# A minibinder against bacterial DNA polymerase subunit beta

The surface we are looking at, on bacterial DNA polymerase subunit beta, consists of a helix, the proline-rich loop leading into it, and a neighbouring stretch of strand and loop. A helical minibinder of 79 residues was modelled over it. All structures and outcomes here were computed, not measured, and could be mistaken.

Target sequence: MDLPPIIKQNLEQLFVLCRRYRVNRLYAFGSVITNRFDPQTSDLDFFVELEPLPPLTRGENLIGLWEGLEDLFKVKVDLITDQPIKNPYLRASIHQSKKLIYEYIRLQPLSSA

Starting binder: SKEMERLLKEFKELMKEYEELVKKYPEELSEEEKAEAADFRKVGKEVYEEYKNGVKGSKRKLLALIVYLKERIERLKNQ

Co-folded model of the target and the binder:
């Protein structure tokens, strides 16, 4: 309802990817949130918080998540990670437009209960 | 093989750049990120040698570490 159609239409598979790759939180931001998204030219921008993982496992899960998201949405995906963001422009951009898509608390959507 | 030589070269270059950035911007690292950097040197060296020696599954590990390095480098450069 308040999610962009491209994301809303694919929520079940997106949640499967998030569970598989140990995502704590996933946000969308940028053009897909601001209604400036063009599937032919725009990237999908995600900000992801993974659970704490060793570097090798983190890298494997980022690859898997990124590949899964590009396969799911059929567009280029930029995946920004959950380290402290010192760049004030990037931090403001994420803060101003980010929308929570997935949070690990429960696997069942409220609407399906 | 040419692919192996390319990936090993790319990995070494990313490792060098990451280490330089970590030394240049220590204030930009959280305690968790400092621990990751220390653990990374050991794991990175091991995976590099595994891939160079053709150990099964090591290509995926090297690619995973390349992804990790590119993400950390890009964020540190955007200071």
């Amino acid at each position: 309802m308040d999610l962009p159609p491209i994301i809303k239409q694919n929520l079940e598979q997106l949640f499967v990817l998030c569970r598989r790759y140990r995502v704590n939180r996933l946000y969308a931001f940028g053009s897909v949130i601001t209604n400036r998204f063009d599937p032919q030219t725009s990237d999908l921008d995600f900000f992801v918080e993974l659970e704490p993982l060793p570097p090798l496992t983190r890298g494997e899960n980022l690859i898997g998540l990124w590949e899964g998201l590009e396969d799911l949405f059929k567009v280029k995906v930029d995946l920004i990670t959950d380290q402290p963001i010192k760049n004030p422009y990037l931090r403001a951009s994420i803060h101003q437009s980010k929308k929570l898509i997935y949070e690990y608390i429960r696997l069942q959507p409220l609407s399906s209960a | 093989s040419k692919e192996m030589e390319r990936l090993l070269k790319e990995f070494k270059e990313l490792m060098k750049e990451y280490e330089e950035l970590v030394k240049k911007y220590p204030e930009e690292l959280s305690e968790e990120e400092k621990a990751e950097a220390a653990d990374f040197r050991k794991v990175g060296k091991e995976v590099y040698e595994e891939y160079k020696n053709g150990v099964k599954g090591s290509k995926r590990k090297l690619l995973a570490l390349i992804v990790y390095l590119k993400e950390r480098i890009e964020r540190l450069k955007n200071q």

The binder's third helix lay along the target helix from Pro55 to Ile63 and reached Thr81 and Gln83, while its second helix met target Pro55. Each trial altered the working design, meaning the best one so far, and was compared with it.

## The binder's tail and second helix

The first trial, Q79Y, replaced the binder's terminal glutamine, which rested against target Lys86. With Q79Y installed, the binder was predicted to be about equivalent, so the working design stayed. The tyrosine lay against target Pro84 instead, and binder Glu71 picked up target Gln83, perhaps an even trade of peripheral contacts.

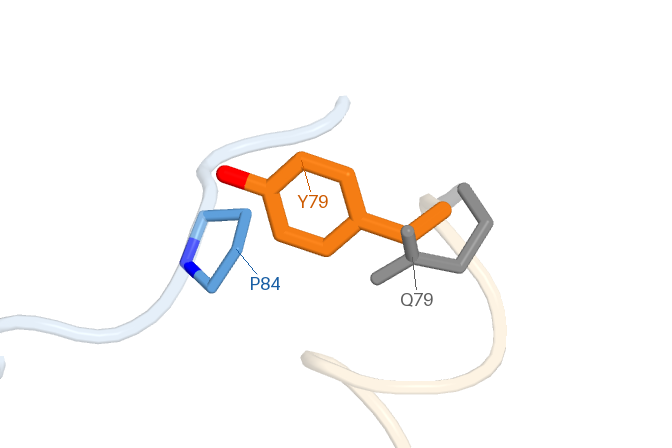
Q79Y beside target Pro84, with the old side chain gray, the new one orange and target residues blue. These views use one predicted model apiece and draw its polar contacts as dashes; the text counts only contacts that most of the models share.

V43A shortened a second-helix valine that had no steady target contact. The variant seemed, in the prediction, to bind far less strongly than the working design. It could not be placed reliably on the target; possibly the valine's bulk supported the binder's own helices.

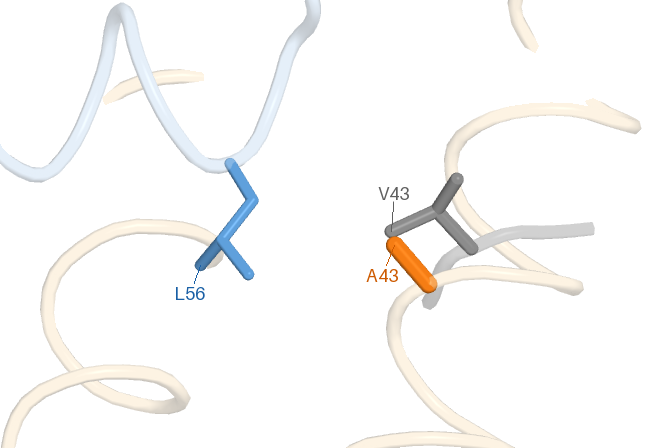
V43A near target Leu56.

D39K reversed the charge of binder Asp39, also without a steady partner on the target. I'd call D39K a predicted loser for binding. No dependable pose emerged, and the contacts did not explain why.

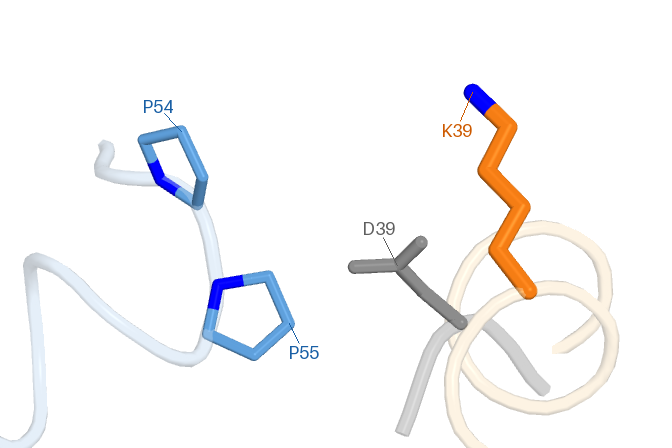
D39K near target Pro54 and Pro55.

## Around the target helix and its proline-rich loop

V43M/L65F enlarged both binder Val43 and third-helix Leu65, which sat against target Leu56. The variant's modelled grip was looser than before, and its placement was uncertain. Crowding near that target leucine was plausible, though either substitution could have been responsible.

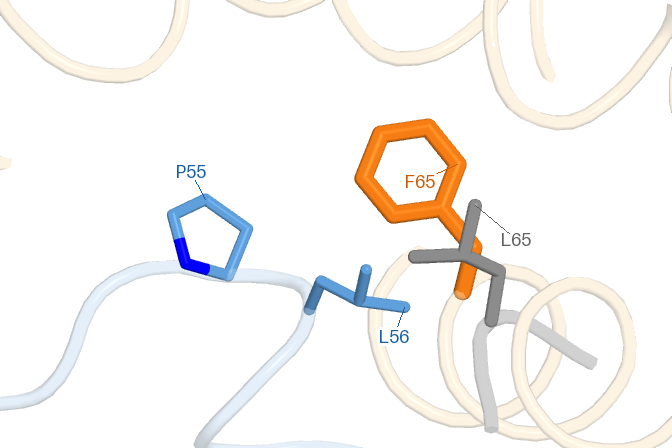
L65F beside target Pro55 and Leu56.

E33F/R60N replaced binder Glu33, which grazed target Gln83, and binder Arg60, which grazed target Glu60. Swapped into the working design, the pair greatly impaired predicted binding. No convincing complex remained. These charges may have mattered more than their light contacts suggested, but their effects could not be separated.

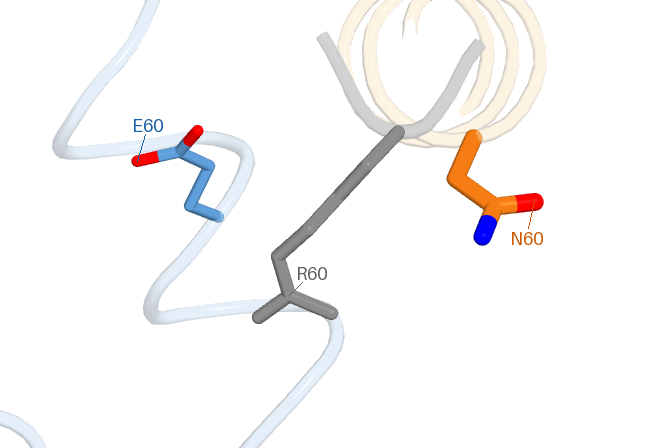
R60N near target Glu60.

E32R reversed the charge of second-helix Glu32, which only brushed target Pro52. With E32R installed, the binder was predicted to be superior, and it became the working design. Arg32 settled against that proline, probably because its long side chain offered the ring more surface. Elsewhere, binder Glu71 came close to the similarly charged target Asp82.

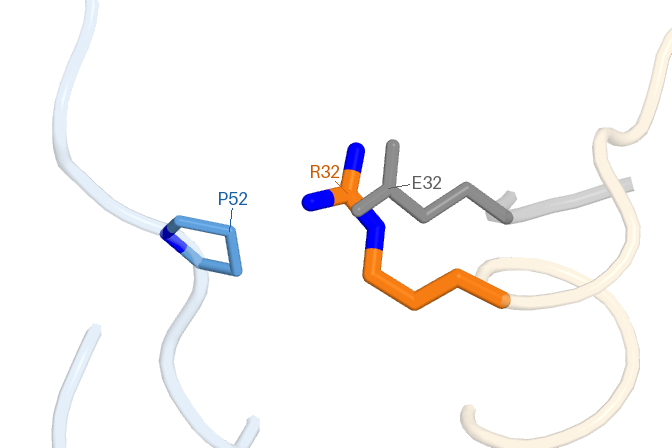
E32R beside target Pro52.

R60L replaced third-helix Arg60, which by now formed a salt bridge with target Glu67. This variant appeared to bind far less strongly in the model, and had no reliable pose. Leucine, like the earlier asparagine, carries no charge, suggesting that a positive side chain suited this acidic side of the target helix.

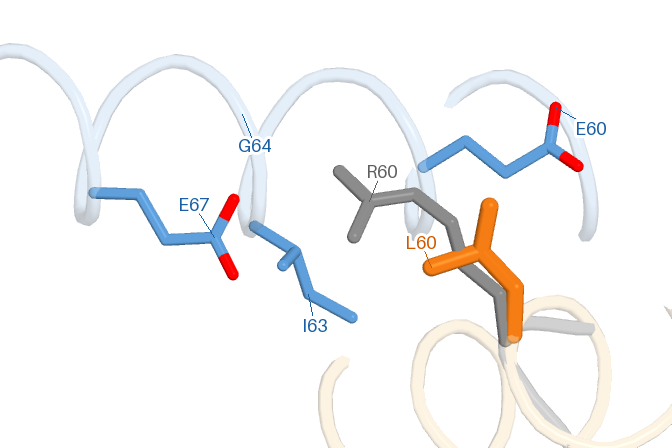
R60L with target Glu60, Ile63, Gly64 and Glu67.

E36D shortened second-helix Glu36, which lay against target Pro55, by one methylene. I'd call E36D a big winner for predicted binding, and it was carried forward. Asp36 kept the proline contact, and binder Arg32 now also reached target Leu53. The shorter side chain may have let the helix fit the loop more closely.

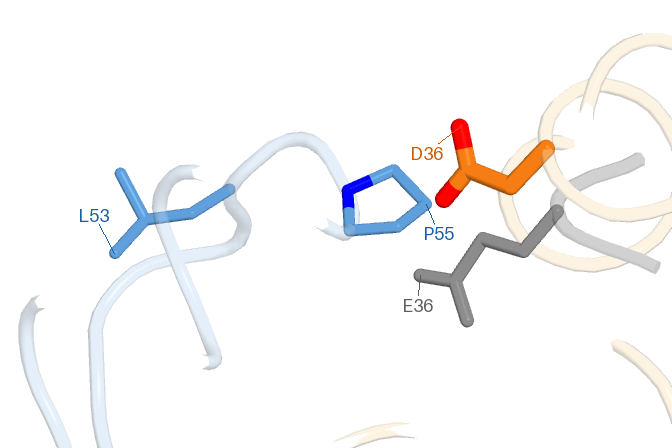
E36D with target Leu53 and Pro55.

L65D put an acid in place of binder Leu65, then touching target Pro55 and Leu56. The computed grip was far looser than before, with no trustworthy placement. Burying a carboxylate against two nonpolar residues would likely strip away its water without supplying a partner.

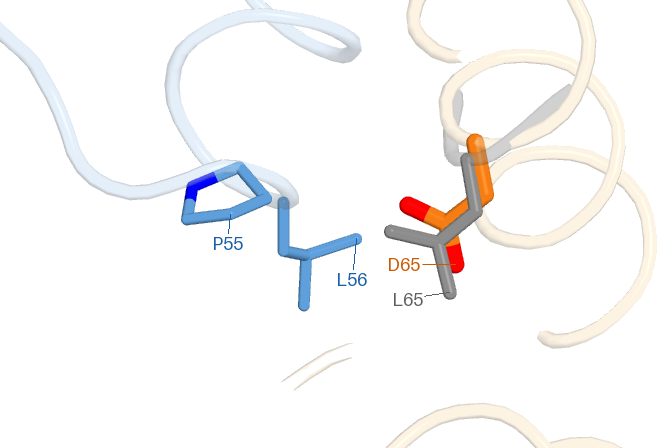
L65D with target Pro55 and Leu56.

R32E returned binder Arg32, lying along target Pro52 and Leu53, to glutamate. Swapped into the working design, it impaired predicted binding. The glutamate only skimmed Pro52, supporting the idea that arginine's reach along the loop was useful.

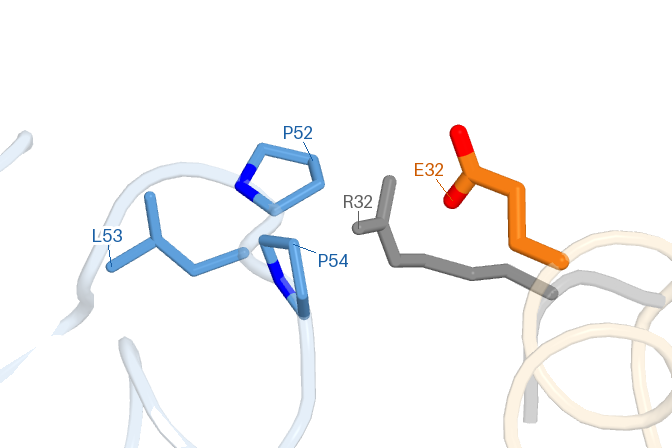
R32E with target Pro52, Leu53 and Pro54.

A64G removed the methyl group of third-helix Ala64, which nestled against target Gly59 and Glu60. With A64G installed, the binder was expected to be inferior. Glycine made only faint contact with those residues and target Ile63. It probably left a gap, and its flexibility may also have loosened the helix.

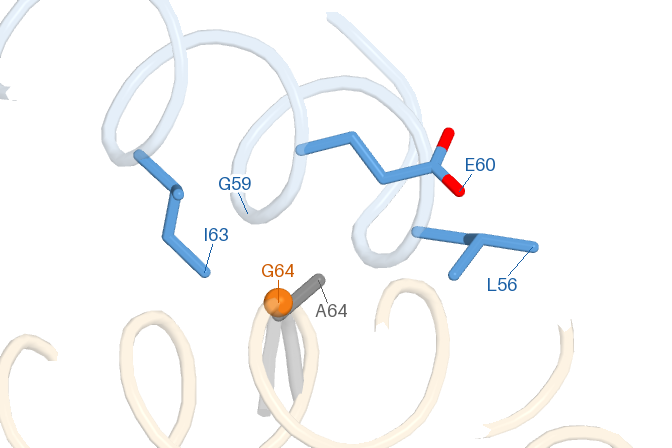
A64G with target Leu56, Gly59, Glu60 and Ile63.

D36M exchanged binder Asp36, against target Pro55, for a longer, uncharged residue. The variant seemed to bind far less strongly by prediction, and no clear pose was found. Since glutamate had also done worse than aspartate, limited room was a reasonable explanation.

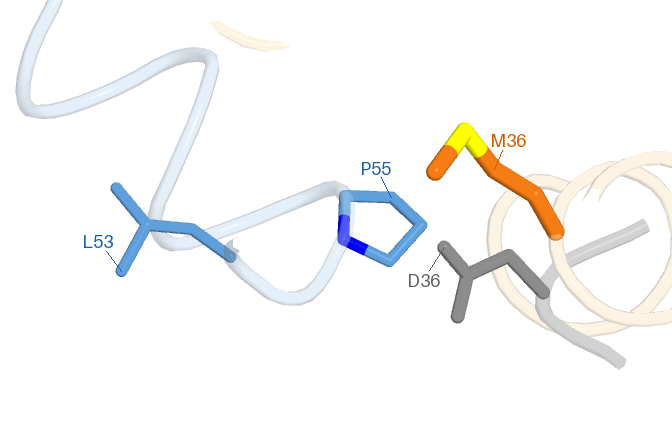
D36M with target Leu53 and Pro55.

R32E/I66M again replaced the binder arginine on target Pro52 and Leu53, along with third-helix Ile66, which had no lasting target contact. I'd call this pair a heavy loser for predicted binding. Glu32 merely grazed both loop residues, and Met66 found no steady partner. Weaker loop packing probably contributed, but the contacts did not explain why the drop exceeded that of R32E alone.

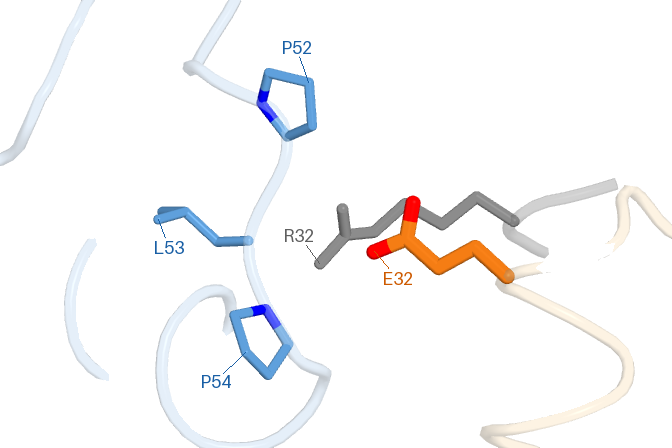
R32E, from R32E/I66M, with target Pro52, Leu53 and Pro54.

A64G/L65Y changed binder Ala64, on target Gly59 and Glu60, and binder Leu65, on target Pro55 and Leu56. The modelled grip was far looser than before, and the binder had no well-defined position. Glycine alone had already been unfavorable, and the bulky tyrosine may have added crowding.

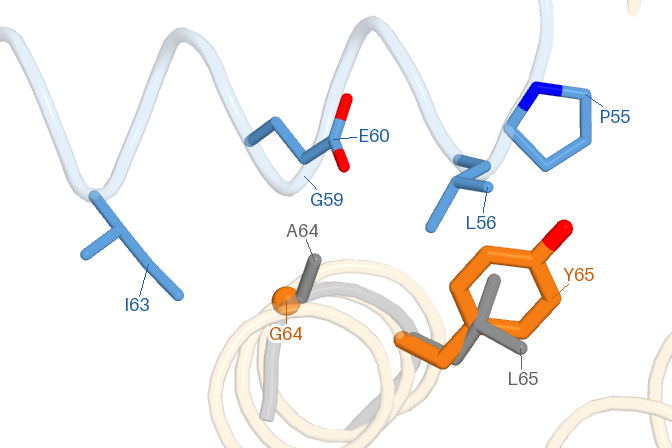
A64G/L65Y with target Pro55, Leu56, Gly59, Glu60 and Ile63.

## From the target's strand across to Pro55

E74D shortened third-helix Glu74, which made no steady contact with the target. Swapped in, it left predicted binding essentially unaltered and was not kept. Asp74 had no regular partner either, so the interface presumably felt little difference.

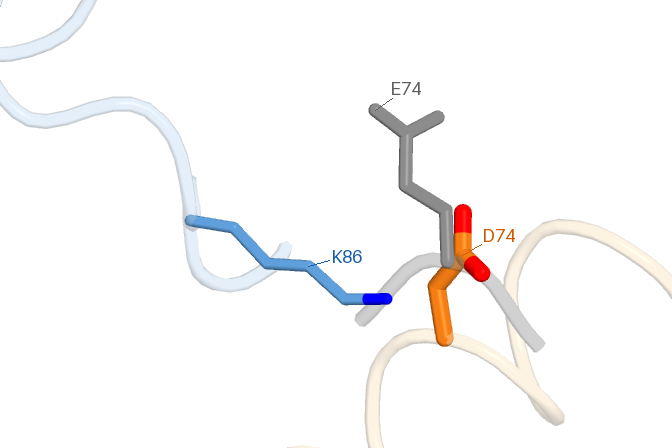
E74D near target Lys86.

E71K/R72V changed two third-helix neighbours. Binder Glu71 formed a salt bridge with target Arg58 and both touched and hydrogen-bonded to target Thr81, while binder Arg72 sat near the like charge of Arg58. With both substitutions installed, the binder was predicted to be far inferior. It lacked a credible pose, perhaps because lysine turned attraction into repulsion, although valine, a poor helix former, could have shared the blame.

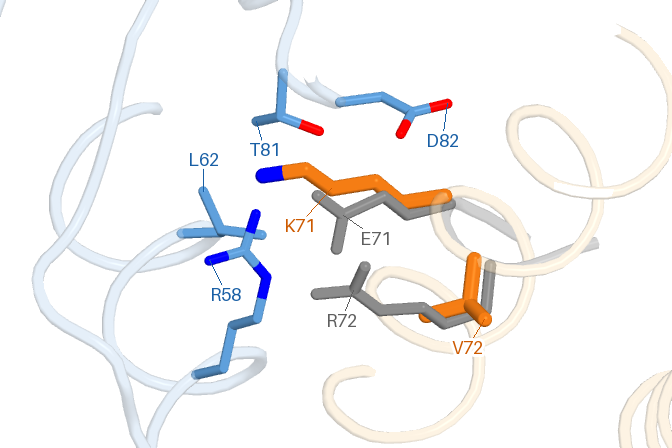
E71K/R72V with target Arg58, Leu62, Thr81 and Asp82.

L63V/Y68M replaced binder Leu63, lightly touching target Ile63, and binder Tyr68, resting on target Pro55 and Arg58. The variant appeared to bind far less strongly in the model. Val63 packed against target Ile63, and Met68 kept the tyrosine's partners and added Gly59. However, binder Arg32 lost target Pro52 and Leu53, and binder Leu65 lost Pro55. The pair may have shifted the binder away from the loop.

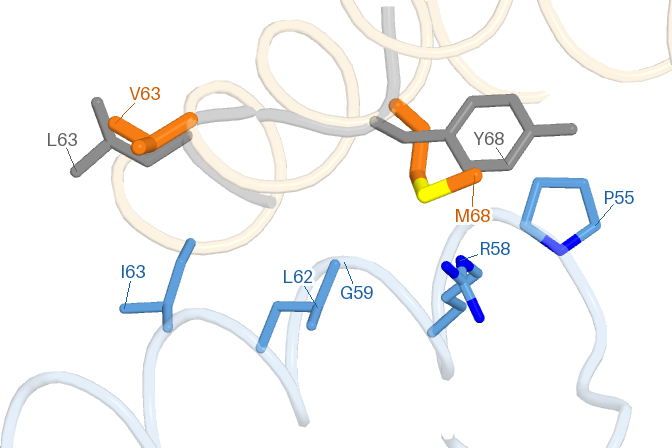
L63V/Y68M with target Pro55, Arg58, Gly59, Leu62 and Ile63.

F40A/I66M trimmed second-helix Phe40, which leaned on target Pro55, and replaced binder Ile66, still without steady target contact. I'd call F40A/I66M a predicted winner, and both substitutions entered the working design. Ala40 still touched Pro55, binder Asp39 joined it there, and binder Val43 reached target Leu56, although binder Arg32 lost its packing against Leu53. Met66 gained no steady contact. Removing the ring may have let the helix approach more closely, but neither substitution was tested alone.

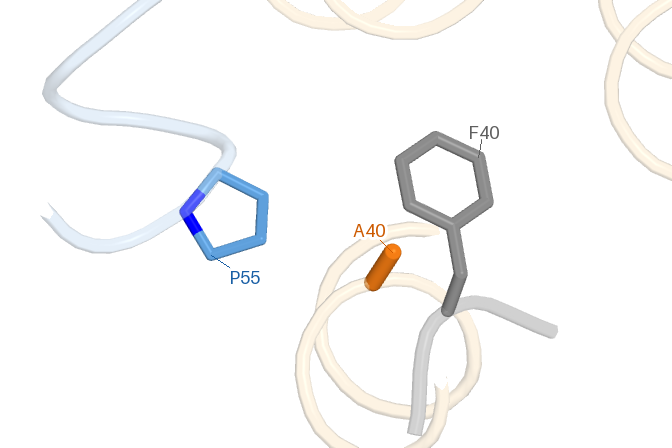
F40A beside target Pro55.

E71H replaced binder Glu71, which paired with target Arg58, hydrogen-bonded to Thr81 and lay near the acidic Asp82. The variant's predicted grip was looser than before. Histidine still touched Thr81 but made neither the salt bridge nor the hydrogen bond. Those losses apparently outweighed any relief of repulsion from Asp82.

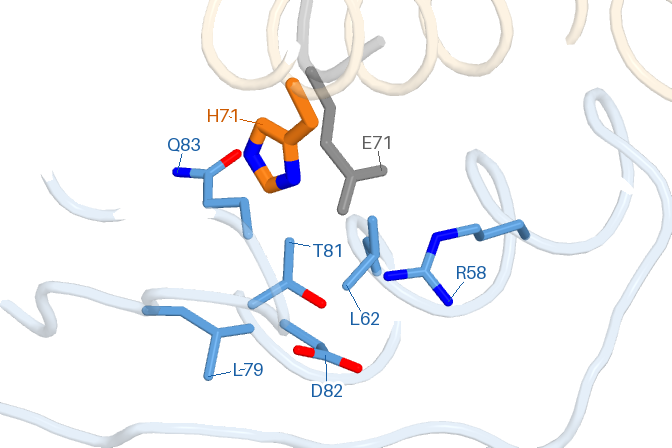
E71H with target residues including Arg58, Thr81, Asp82 and Gln83.

## The interface as a whole

The best design carried E32R/E36D/F40A/I66M. It was predicted to bind far better than the starting binder, with a confidently modelled interface.

Final binder: SKEMERLLKEFKELMKEYEELVKKYPEELSEREKADAADARKVGKEVYEEYKNGVKGSKRKLLALMVYLKERIERLKNQ

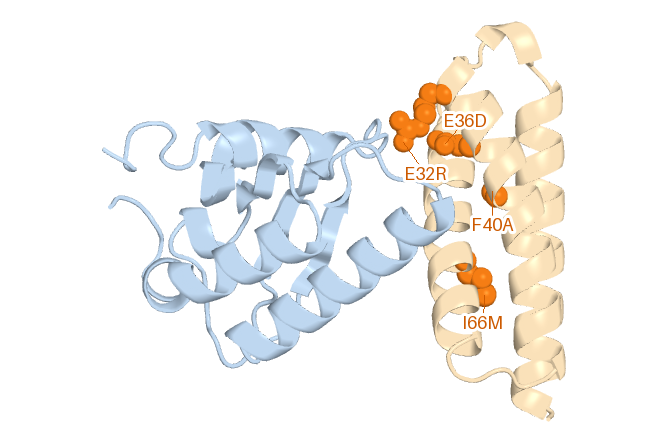
The final complex, with the target pale blue, the binder pale orange and the side chains that differ from the start as orange spheres.

So what did this target want? Around its prolines, the predictions favored a long arginine at binder position 32, which lay on target Pro52 and hydrogen-bonded to the backbone of Leu53, and a short aspartate at 36, facing target Pro55. They preferred aspartate to lysine at 39, and valine to alanine at 43, opposite target Leu56. Alanine at 40 fitted this picture of close packing, though it was only tested alongside Met66.

Along the binder's third helix, the predictions favored a largely nonpolar centre: Ala64 against target Gly59 and Glu60, Leu65 against Pro55 and Leu56, and probably the aromatic Tyr68 against Pro55 and Arg58. Salt bridges flanked that centre, joining binder Arg60 to target Glu67 and binder Glu71 to target Arg58. The substitutions tried at binder positions 74 and 79 made little difference.

The predictions argued against an acid at binder position 32 or 65, longer side chains at 36, glycine at 64, and giving up either salt bridge. Aromatic residues at 65 also fared poorly, though they were only ever tried together with a second substitution.